User: How can a nanobody grip a surface where lysines and acidic residues lie among aromatic rings, so that covering the greasy parts also means accommodating charges? My target is an eCIS core domain-containing protein from Bacteroidota, possibly just one domain of it.

Target: MKVRIKENSLLAKIAARKMKADKVAIVFGNTIHLHQTTRTEFLDNKEWVCHELKHVEQYKRNGFVVFICKYLFDWLKNGYYNNKFEVEARRSELEIEKIKTTEFI

Starting nanobody: EVQLVESGGGLVQAGGFLRLSCELRGSTFSRGVTAWFRQAPGKEREFVAGMDFSGYSTEFVKGRFTISRDNAKSTVYLQMSSLKPEDTAIYFCARSRSSYLTGRPSGYAYWGRGTQVTVSS

Structure prediction before any mutation:
Amino acid sequence: MKVRIKENSLLAKIAARKMKADKVAIVFGNTIHLHQTTRTEFLDNKEWVCHELKHVEQYKRNGFVVFICKYLFDWLKNGYYNNKFEVEARRSELEIEKIKTTEFI
Amino acid sequence: EVQLVESGGGLVQAGGFLRLSCELRGSTFSRGVTAWFRQAPGKEREFVAGMDFSGYSTEFVKGRFTISRDNAKSTVYLQMSSLKPEDTAIYFCARSRSSYLTGRPSGYAYWGRGTQVTVSS
Repeated sequence: MKVRIKENSLLAKIAARKMKADKVAIVFGNTIHLHQTTRTEFLDNKEWVCHELKHVEQYKRNGFVVFICKYLFDWLKNGYYNNKFEVEARRSELEIEKIKTTEFI
Repeated sequence: EVQLVESGGGLVQAGGFLRLSCELRGSTFSRGVTAWFRQAPGKEREFVAGMDFSGYSTEFVKGRFTISRDNAKSTVYLQMSSLKPEDTAIYFCARSRSSYLTGRPSGYAYWGRGTQVTVSS
């Protein structure tokens, strides 16, 4: 699987303001957008990487627009933490072998 | 730099309640995520409750524990009700400056020393 990492992303900077956080990683399609964390720092946090890789898979599985709609619907119904896509991502955090089969571009 | 100070633990009878406090010192309180974990003897740390960037809270212990915050006091609270002997543990406050709210201890950079909660039958 090919996954793009974009450092100093404007999208992630905007997300950081809304999330009131310093360090942010946010997935948009096949790209992990970073704010205040470098590619190297992010990739060293293997559990966080696996979490975000699951979101890339969810985009691929559902399609870009459909995933966003499903995510927002579930978020309205169950909240952020209990969103079924977030639950799935947290369950994937120990699937470290997926990092080895991922090409980060 | 960032320091977390837990308080409010103690001995309580089953069915009772306690409110734990976690005071954040040093860093901007309103940024990042905060979580409560607990650890019973011989067990791994277990997620109890967390508060994300928007103030949305979640809890693992269904309907008995509520997390809240007071920005003016730089304090996060864990309100525990209907306490049971199996809730006996050391309760830890944990914090990350990232937006990553997780049930895994490895996701948190800052930890308090913990406060003991003992629930007698």

Model: We can compare each mutant with the baseline, the best design so far. All structures here are computed, and every verdict on binding is a prediction from a modeled interface, not a measurement. Residues are numbered sequentially along each chain, not by an antibody scheme.

User: What does T102R in CDR3 do?

Model: T102R gives a poorer predicted binder. A small hydroxyl side chain becomes long and positive, but neither this mutant nor the starting design docks reliably, so contacts cannot explain the result.

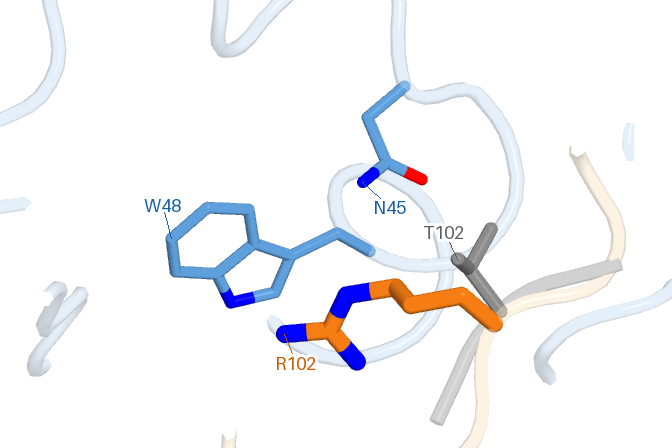
T102R near target Asn45 and Trp48, with the old binder laid onto the new pose, the old side chain gray, the new one orange and target residues blue. The close-ups each come from a single predicted structure, whose polar contacts are dashed; a bond that most other predictions lack is treated as absent in the text.

User: And R31W, F53L and S106P together?

Model: They are a predicted loss. CDR1 trades a charge for an indole, CDR2 loses a ring and CDR3 gains a rigid proline. The placement stays uncertain, and no single mutation can be blamed.

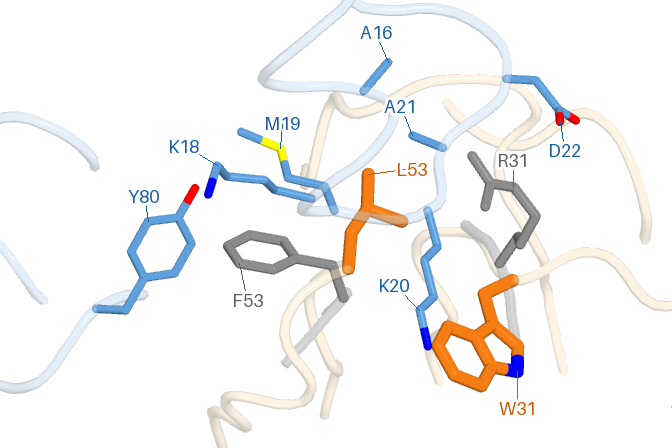
R31W and F53L with target residues including Met19, Lys20, Asp22 and Tyr80.

User: What if F53L comes with R97K and T102I?

Model: That mutant is also expected to be a weaker binder. CDR3 keeps its positive charge at 97 and loses a hydroxyl at 102, with no dependable complex to show what matters.

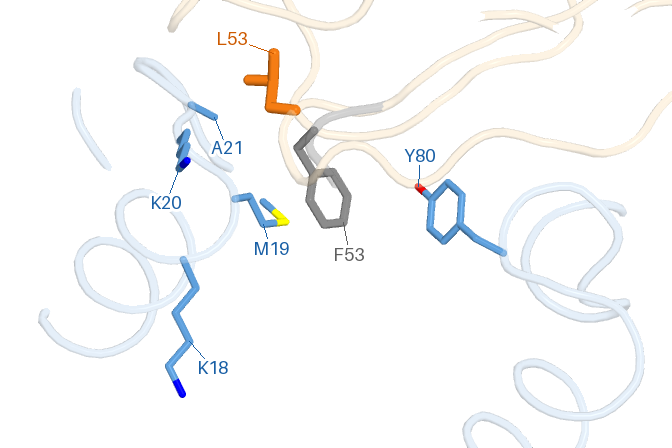
F53L beside target Lys18 through Ala21 and Tyr80.

User: How about D52E with T102Y?

Model: The pair is expected to reduce affinity. It lengthens an acid in CDR2 and puts a phenol in CDR3, leaving the binding mode unresolved.

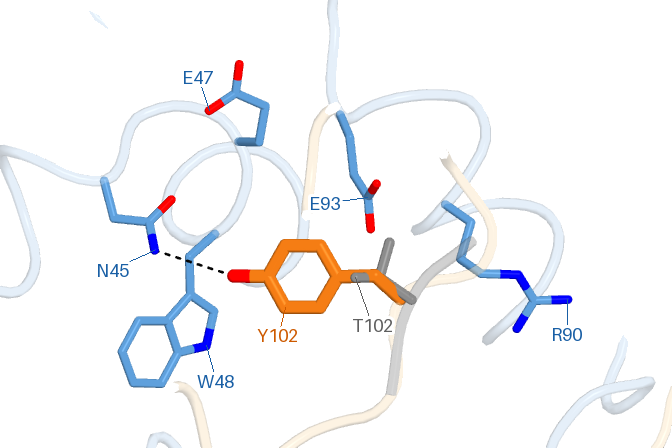
T102Y among target Asn45, Glu47, Trp48, Arg90 and Glu93.

User: What happens with Y100T?

Model: Y100T brings a predicted loss. It replaces a broad CDR3 ring with a small polar group. Lost surface could matter, though there is no trustworthy pose to check.

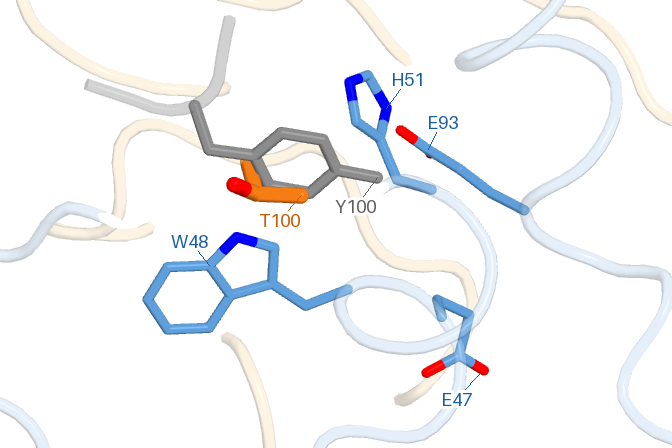
Y100T with target Glu47, Trp48, His51 and Glu93.

User: And Y100I?

Model: Y100I also makes a poorer predicted binder, still without a settled position. Isoleucine is greasy but not flat, which suggests that hydrophobicity alone cannot replace the ring.

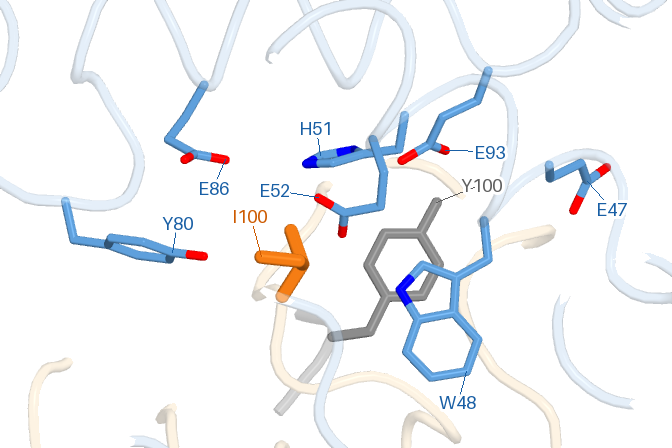
Y100I with target residues including Glu47, Trp48, His51 and Glu93.

User: What about Y56K, S98G and L101I?

Model: Together they are expected to reduce affinity. They add a charge to CDR2 and change the flexibility and branching of CDR3, but yield no reliable contacts to interpret. The starting design remains the baseline.

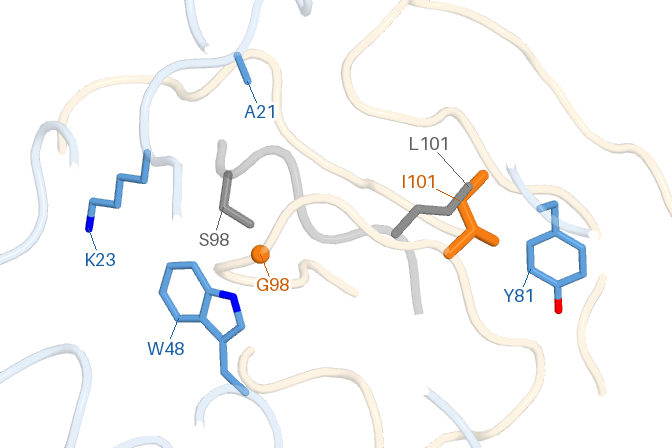
L101I and S98G with target Ala21, Lys23, Trp48 and Tyr81.

User: What does Y100W do?

Model: Y100W is a large predicted gain and becomes the baseline. The nanobody now takes a defined position, with its Trp100 lying against target Glu47, Trp48, His51 and Glu93 and hydrogen bonding to Glu93.

An indole offers a wide face to neighboring rings and an NH to a carboxylate. Tyrosine is also an aromatic donor, but is smaller and places its donor differently, while threonine and isoleucine have no ring. The likely preference is for a large, flat side chain with a well-placed donor.

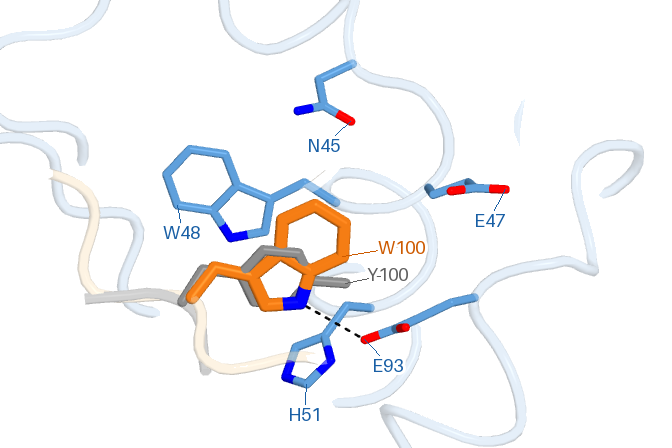
Y100W among target Asn45, Glu47, Trp48, His51 and Glu93.

User: On that baseline, what about S54M and S57T in CDR2?

Model: This mutant is a better predicted binder, and both mutations carry forward. Binder Ser54 only grazes target Lys20, and Met54 has no steady partner here. Thr57, unlike Ser57, hydrogen bonds to target Asn82 through its backbone.

Elsewhere, the binder's framework Phe47 meets target Tyr81 as binder Tyr56 leaves it. Binder Asp52 settles against target Tyr80 and hydrogen bonds to its backbone. The benefit may come from reseating the loop, and cannot be assigned to either mutation alone.

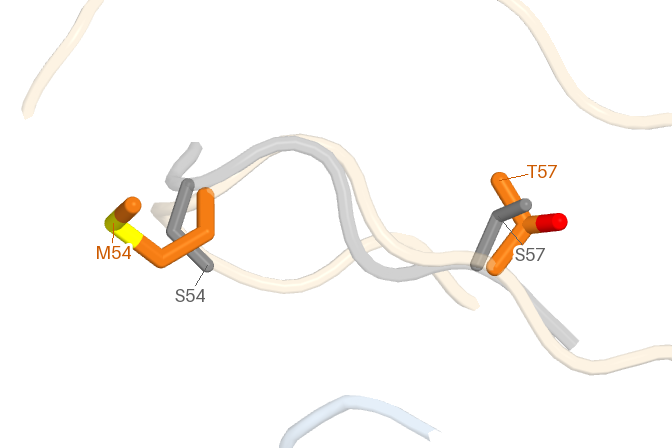
S54M and S57T, with the old binder laid onto the new pose and no target residue close enough to draw.

User: How do S30Q, R31D and A35S in CDR1 fare?

Model: Predicted binding is about unchanged, so the baseline stays. Binder position 30 brushes target Lys20 either way. Asp31 still rests on that lysine but gives up Arg31's salt bridge to target Asp22 and hydrogen bond to the Ala21 backbone. Backbone hydrogen bonds from binder Gly32 to target Lys20 and from binder Ser99 to target Tyr80 also go.

In return, the new Ser35 hydrogen bonds to target Tyr81, which alanine scarcely reaches. These changes may offset one another.

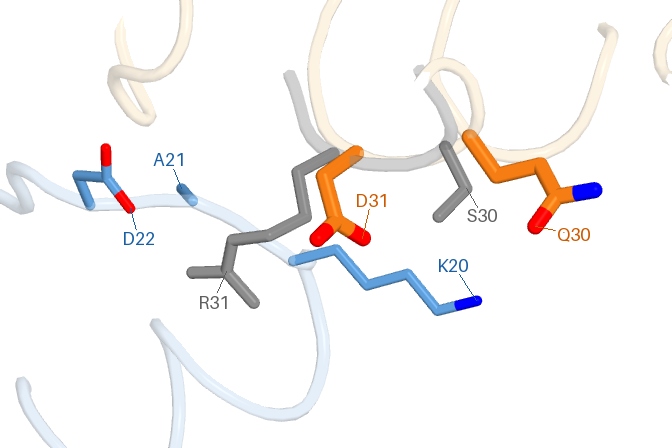
R31D and S30Q beside target Lys20, Ala21 and Asp22.

User: What about T102W?

Model: T102W is expected to reduce affinity sharply and is dropped. Binder Thr102 hydrogen bonds to target Glu93, which also accepts a bond from binder Trp100. With tryptophan at 102, the nanobody no longer docks convincingly. A compact hydroxyl probably suits this spot, consistent with the earlier losses for mutants carrying arginine, isoleucine or tyrosine here.

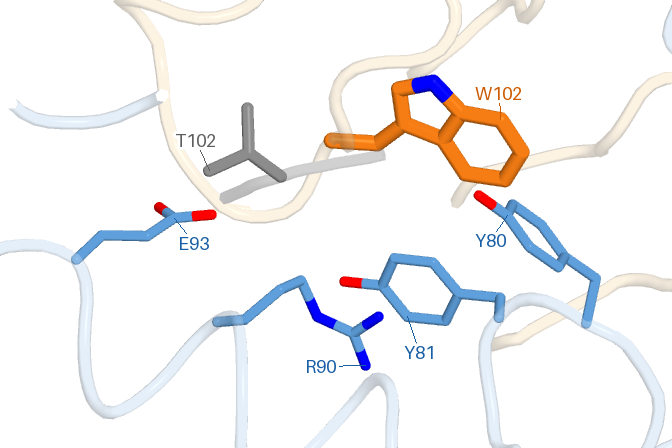
T102W with target Tyr80, Tyr81, Arg90 and Glu93.

User: And L101F with R104P?

Model: That is a large predicted loss. In the baseline's CDR3, Leu101 lies against target Tyr80 and Tyr81, while Arg104 runs along target Glu47, Glu93 and Leu94 and forms a salt bridge with Glu47. The mutant has no dependable placement, and this pair alone cannot tell us which mutation is responsible.

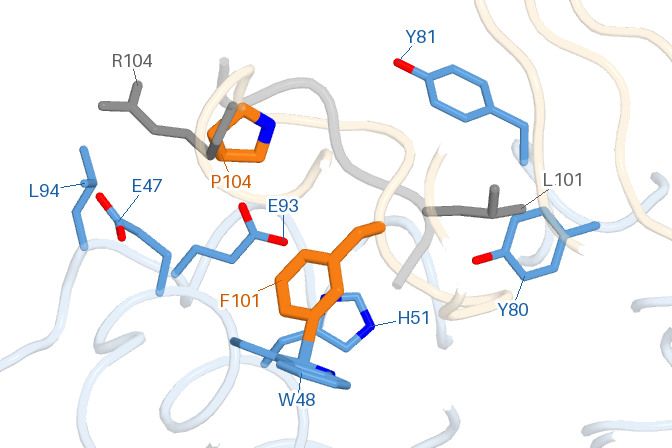
L101F and R104P with target residues including Glu47, Tyr80, Tyr81 and Glu93.

User: What does R104P do by itself?

Model: R104P alone gives a far poorer predicted binder, so Arg104 stays. The defined pose disappears again. Proline cannot pair with target Glu47 and also constrains the backbone, and either effect could unsettle CDR3. Since this mutation suffices for a large loss, the effect of L101F remains unknown.

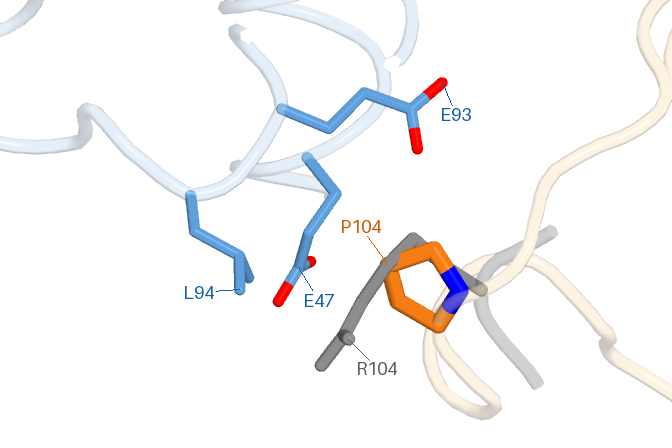
R104P near target Glu47, Glu93 and Leu94.

User: What about G32F, V33L and L101I?

Model: These are expected to enhance affinity greatly, and all three enter the baseline. In CDR1, Phe32 keeps glycine's backbone hydrogen bond to target Lys20 and adds a ring against Met19, Ala21 and Tyr80. Leu33 reaches target Tyr81, where the shorter valine has no lasting contact. In CDR3, Ile101 retains target Tyr80 and Tyr81 and adds Glu86.

Binder Arg31 loses its bonds to target Ala21 and Asp22 and pairs backbones with Lys20, although this brings two positive charges close. Binder Phe53 also meets that lysine, while binder Ser99 loses its backbone bond to target Tyr80. Added nonpolar contact plausibly outweighs the lost polar bonds, but the credit belongs to the set.

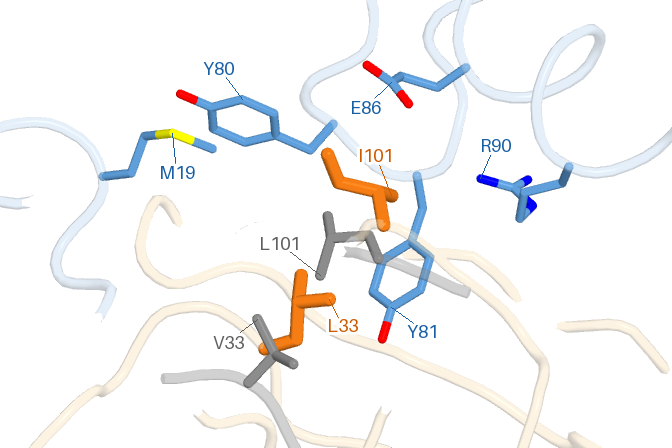
L101I and V33L with target Met19, Tyr80, Tyr81, Glu86 and Arg90.

User: How about L33W, G50I and R97E?

Model: This mutant is expected to be a much weaker binder and is not kept. In CDR3, Arg97 lies along target Asp22 and Lys23 and forms a salt bridge with Asp22. Glu97 keeps the backbone bonds to both and removes a positive charge near Lys23, but sets acid beside acid at Asp22.

Binder Trp33 contacts target Met19 instead of Tyr81, which CDR2's Ile50 now covers more fully than glycine. Binder Arg31 and Phe32 lose their backbone bonds to target Lys20, though binder Arg104 gains contact with target Glu93 and Leu94. Charge repulsion and a displaced CDR1 are both plausible causes.

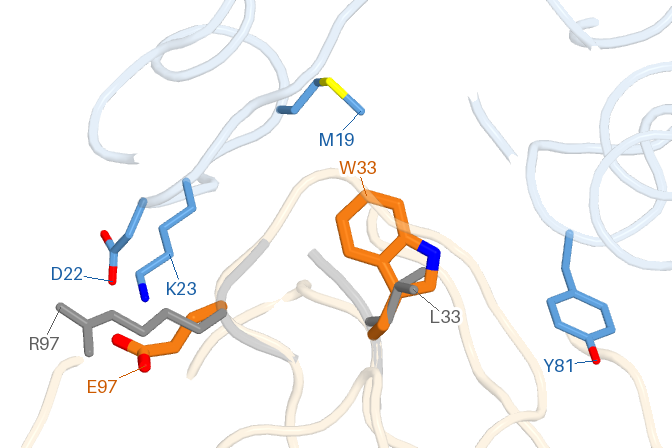
R97E and L33W with target Met19, Asp22, Lys23 and Tyr81.

User: And F32M?

Model: F32M is a predicted loss, so Phe32 stays. Methionine still touches target Ala21 but loses Met19, Tyr80 and the backbone bond to Lys20. Binder Phe53 also leaves Lys20, while binder Arg97 no longer sits near the like charge of target Lys23. A rigid ring seems to span this patch better than a flexible chain.

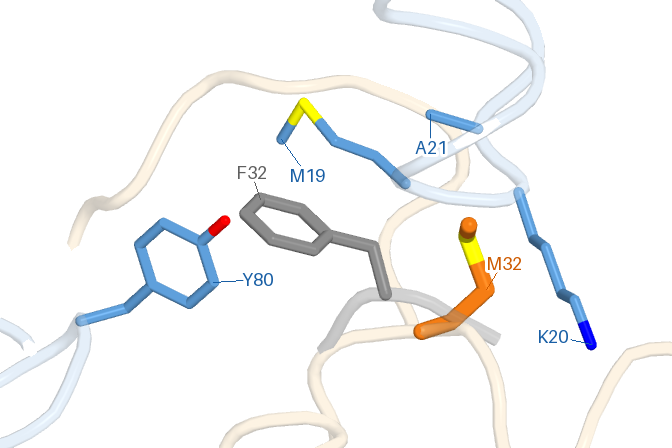
F32M among target Met19, Lys20, Ala21 and Tyr80.

User: Which design comes out best overall?

Model: The one carrying G32F, V33L, S54M, S57T, Y100W and L101I. It is a far better predicted binder than the start, with a confidently modeled interface.

Its sequence: EVQLVESGGGLVQAGGFLRLSCELRGSTFSRFLTAWFRQAPGKEREFVAGMDFMGYTTEFVKGRFTISRDNAKSTVYLQMSSLKPEDTAIYFCARSRSSWITGRPSGYAYWGRGTQVTVSS

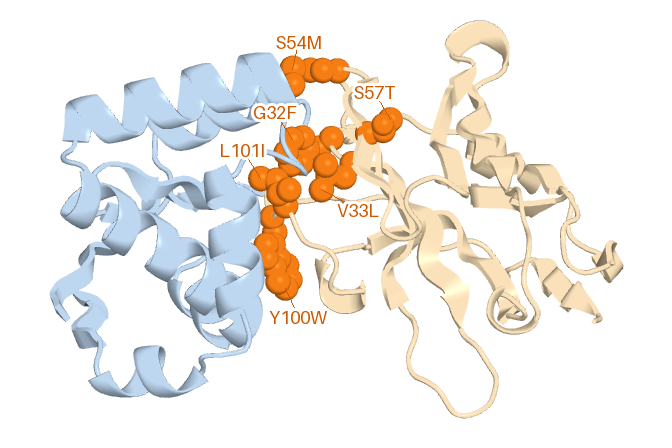
The whole final complex, with the target pale blue, the binder pale orange and side chains that differ from the start as orange spheres.

User: So what does this target want from a binder?

Model: The predictions favor a large aromatic donor at binder position 100, set against target Trp48 and His51 and bonded to Glu93. Beside it, they favor a small hydroxyl at 102 for target Glu93 and arginine at 104 for target Glu47. At 32, they favor a phenyl ring spanning target Met19, Ala21 and Tyr80. Single mutations support each of these choices.

Evidence from combined mutations is less direct. It favors medium aliphatic side chains at 33 and 101 against target Tyr81, and arginine at 97 opposite target Asp22. In CDR2 it favors Met54, which reaches target Trp75 and Tyr80 in the final model, along with Thr57, whose backbone bonds to target Asn82.

The predictions argue against small or aliphatic residues at 100, bulk at 102, proline at 104 and methionine at 32. More tentatively, they disfavor an acid facing target Asp22, and changes that pull the CDR1 backbone away from target Lys20.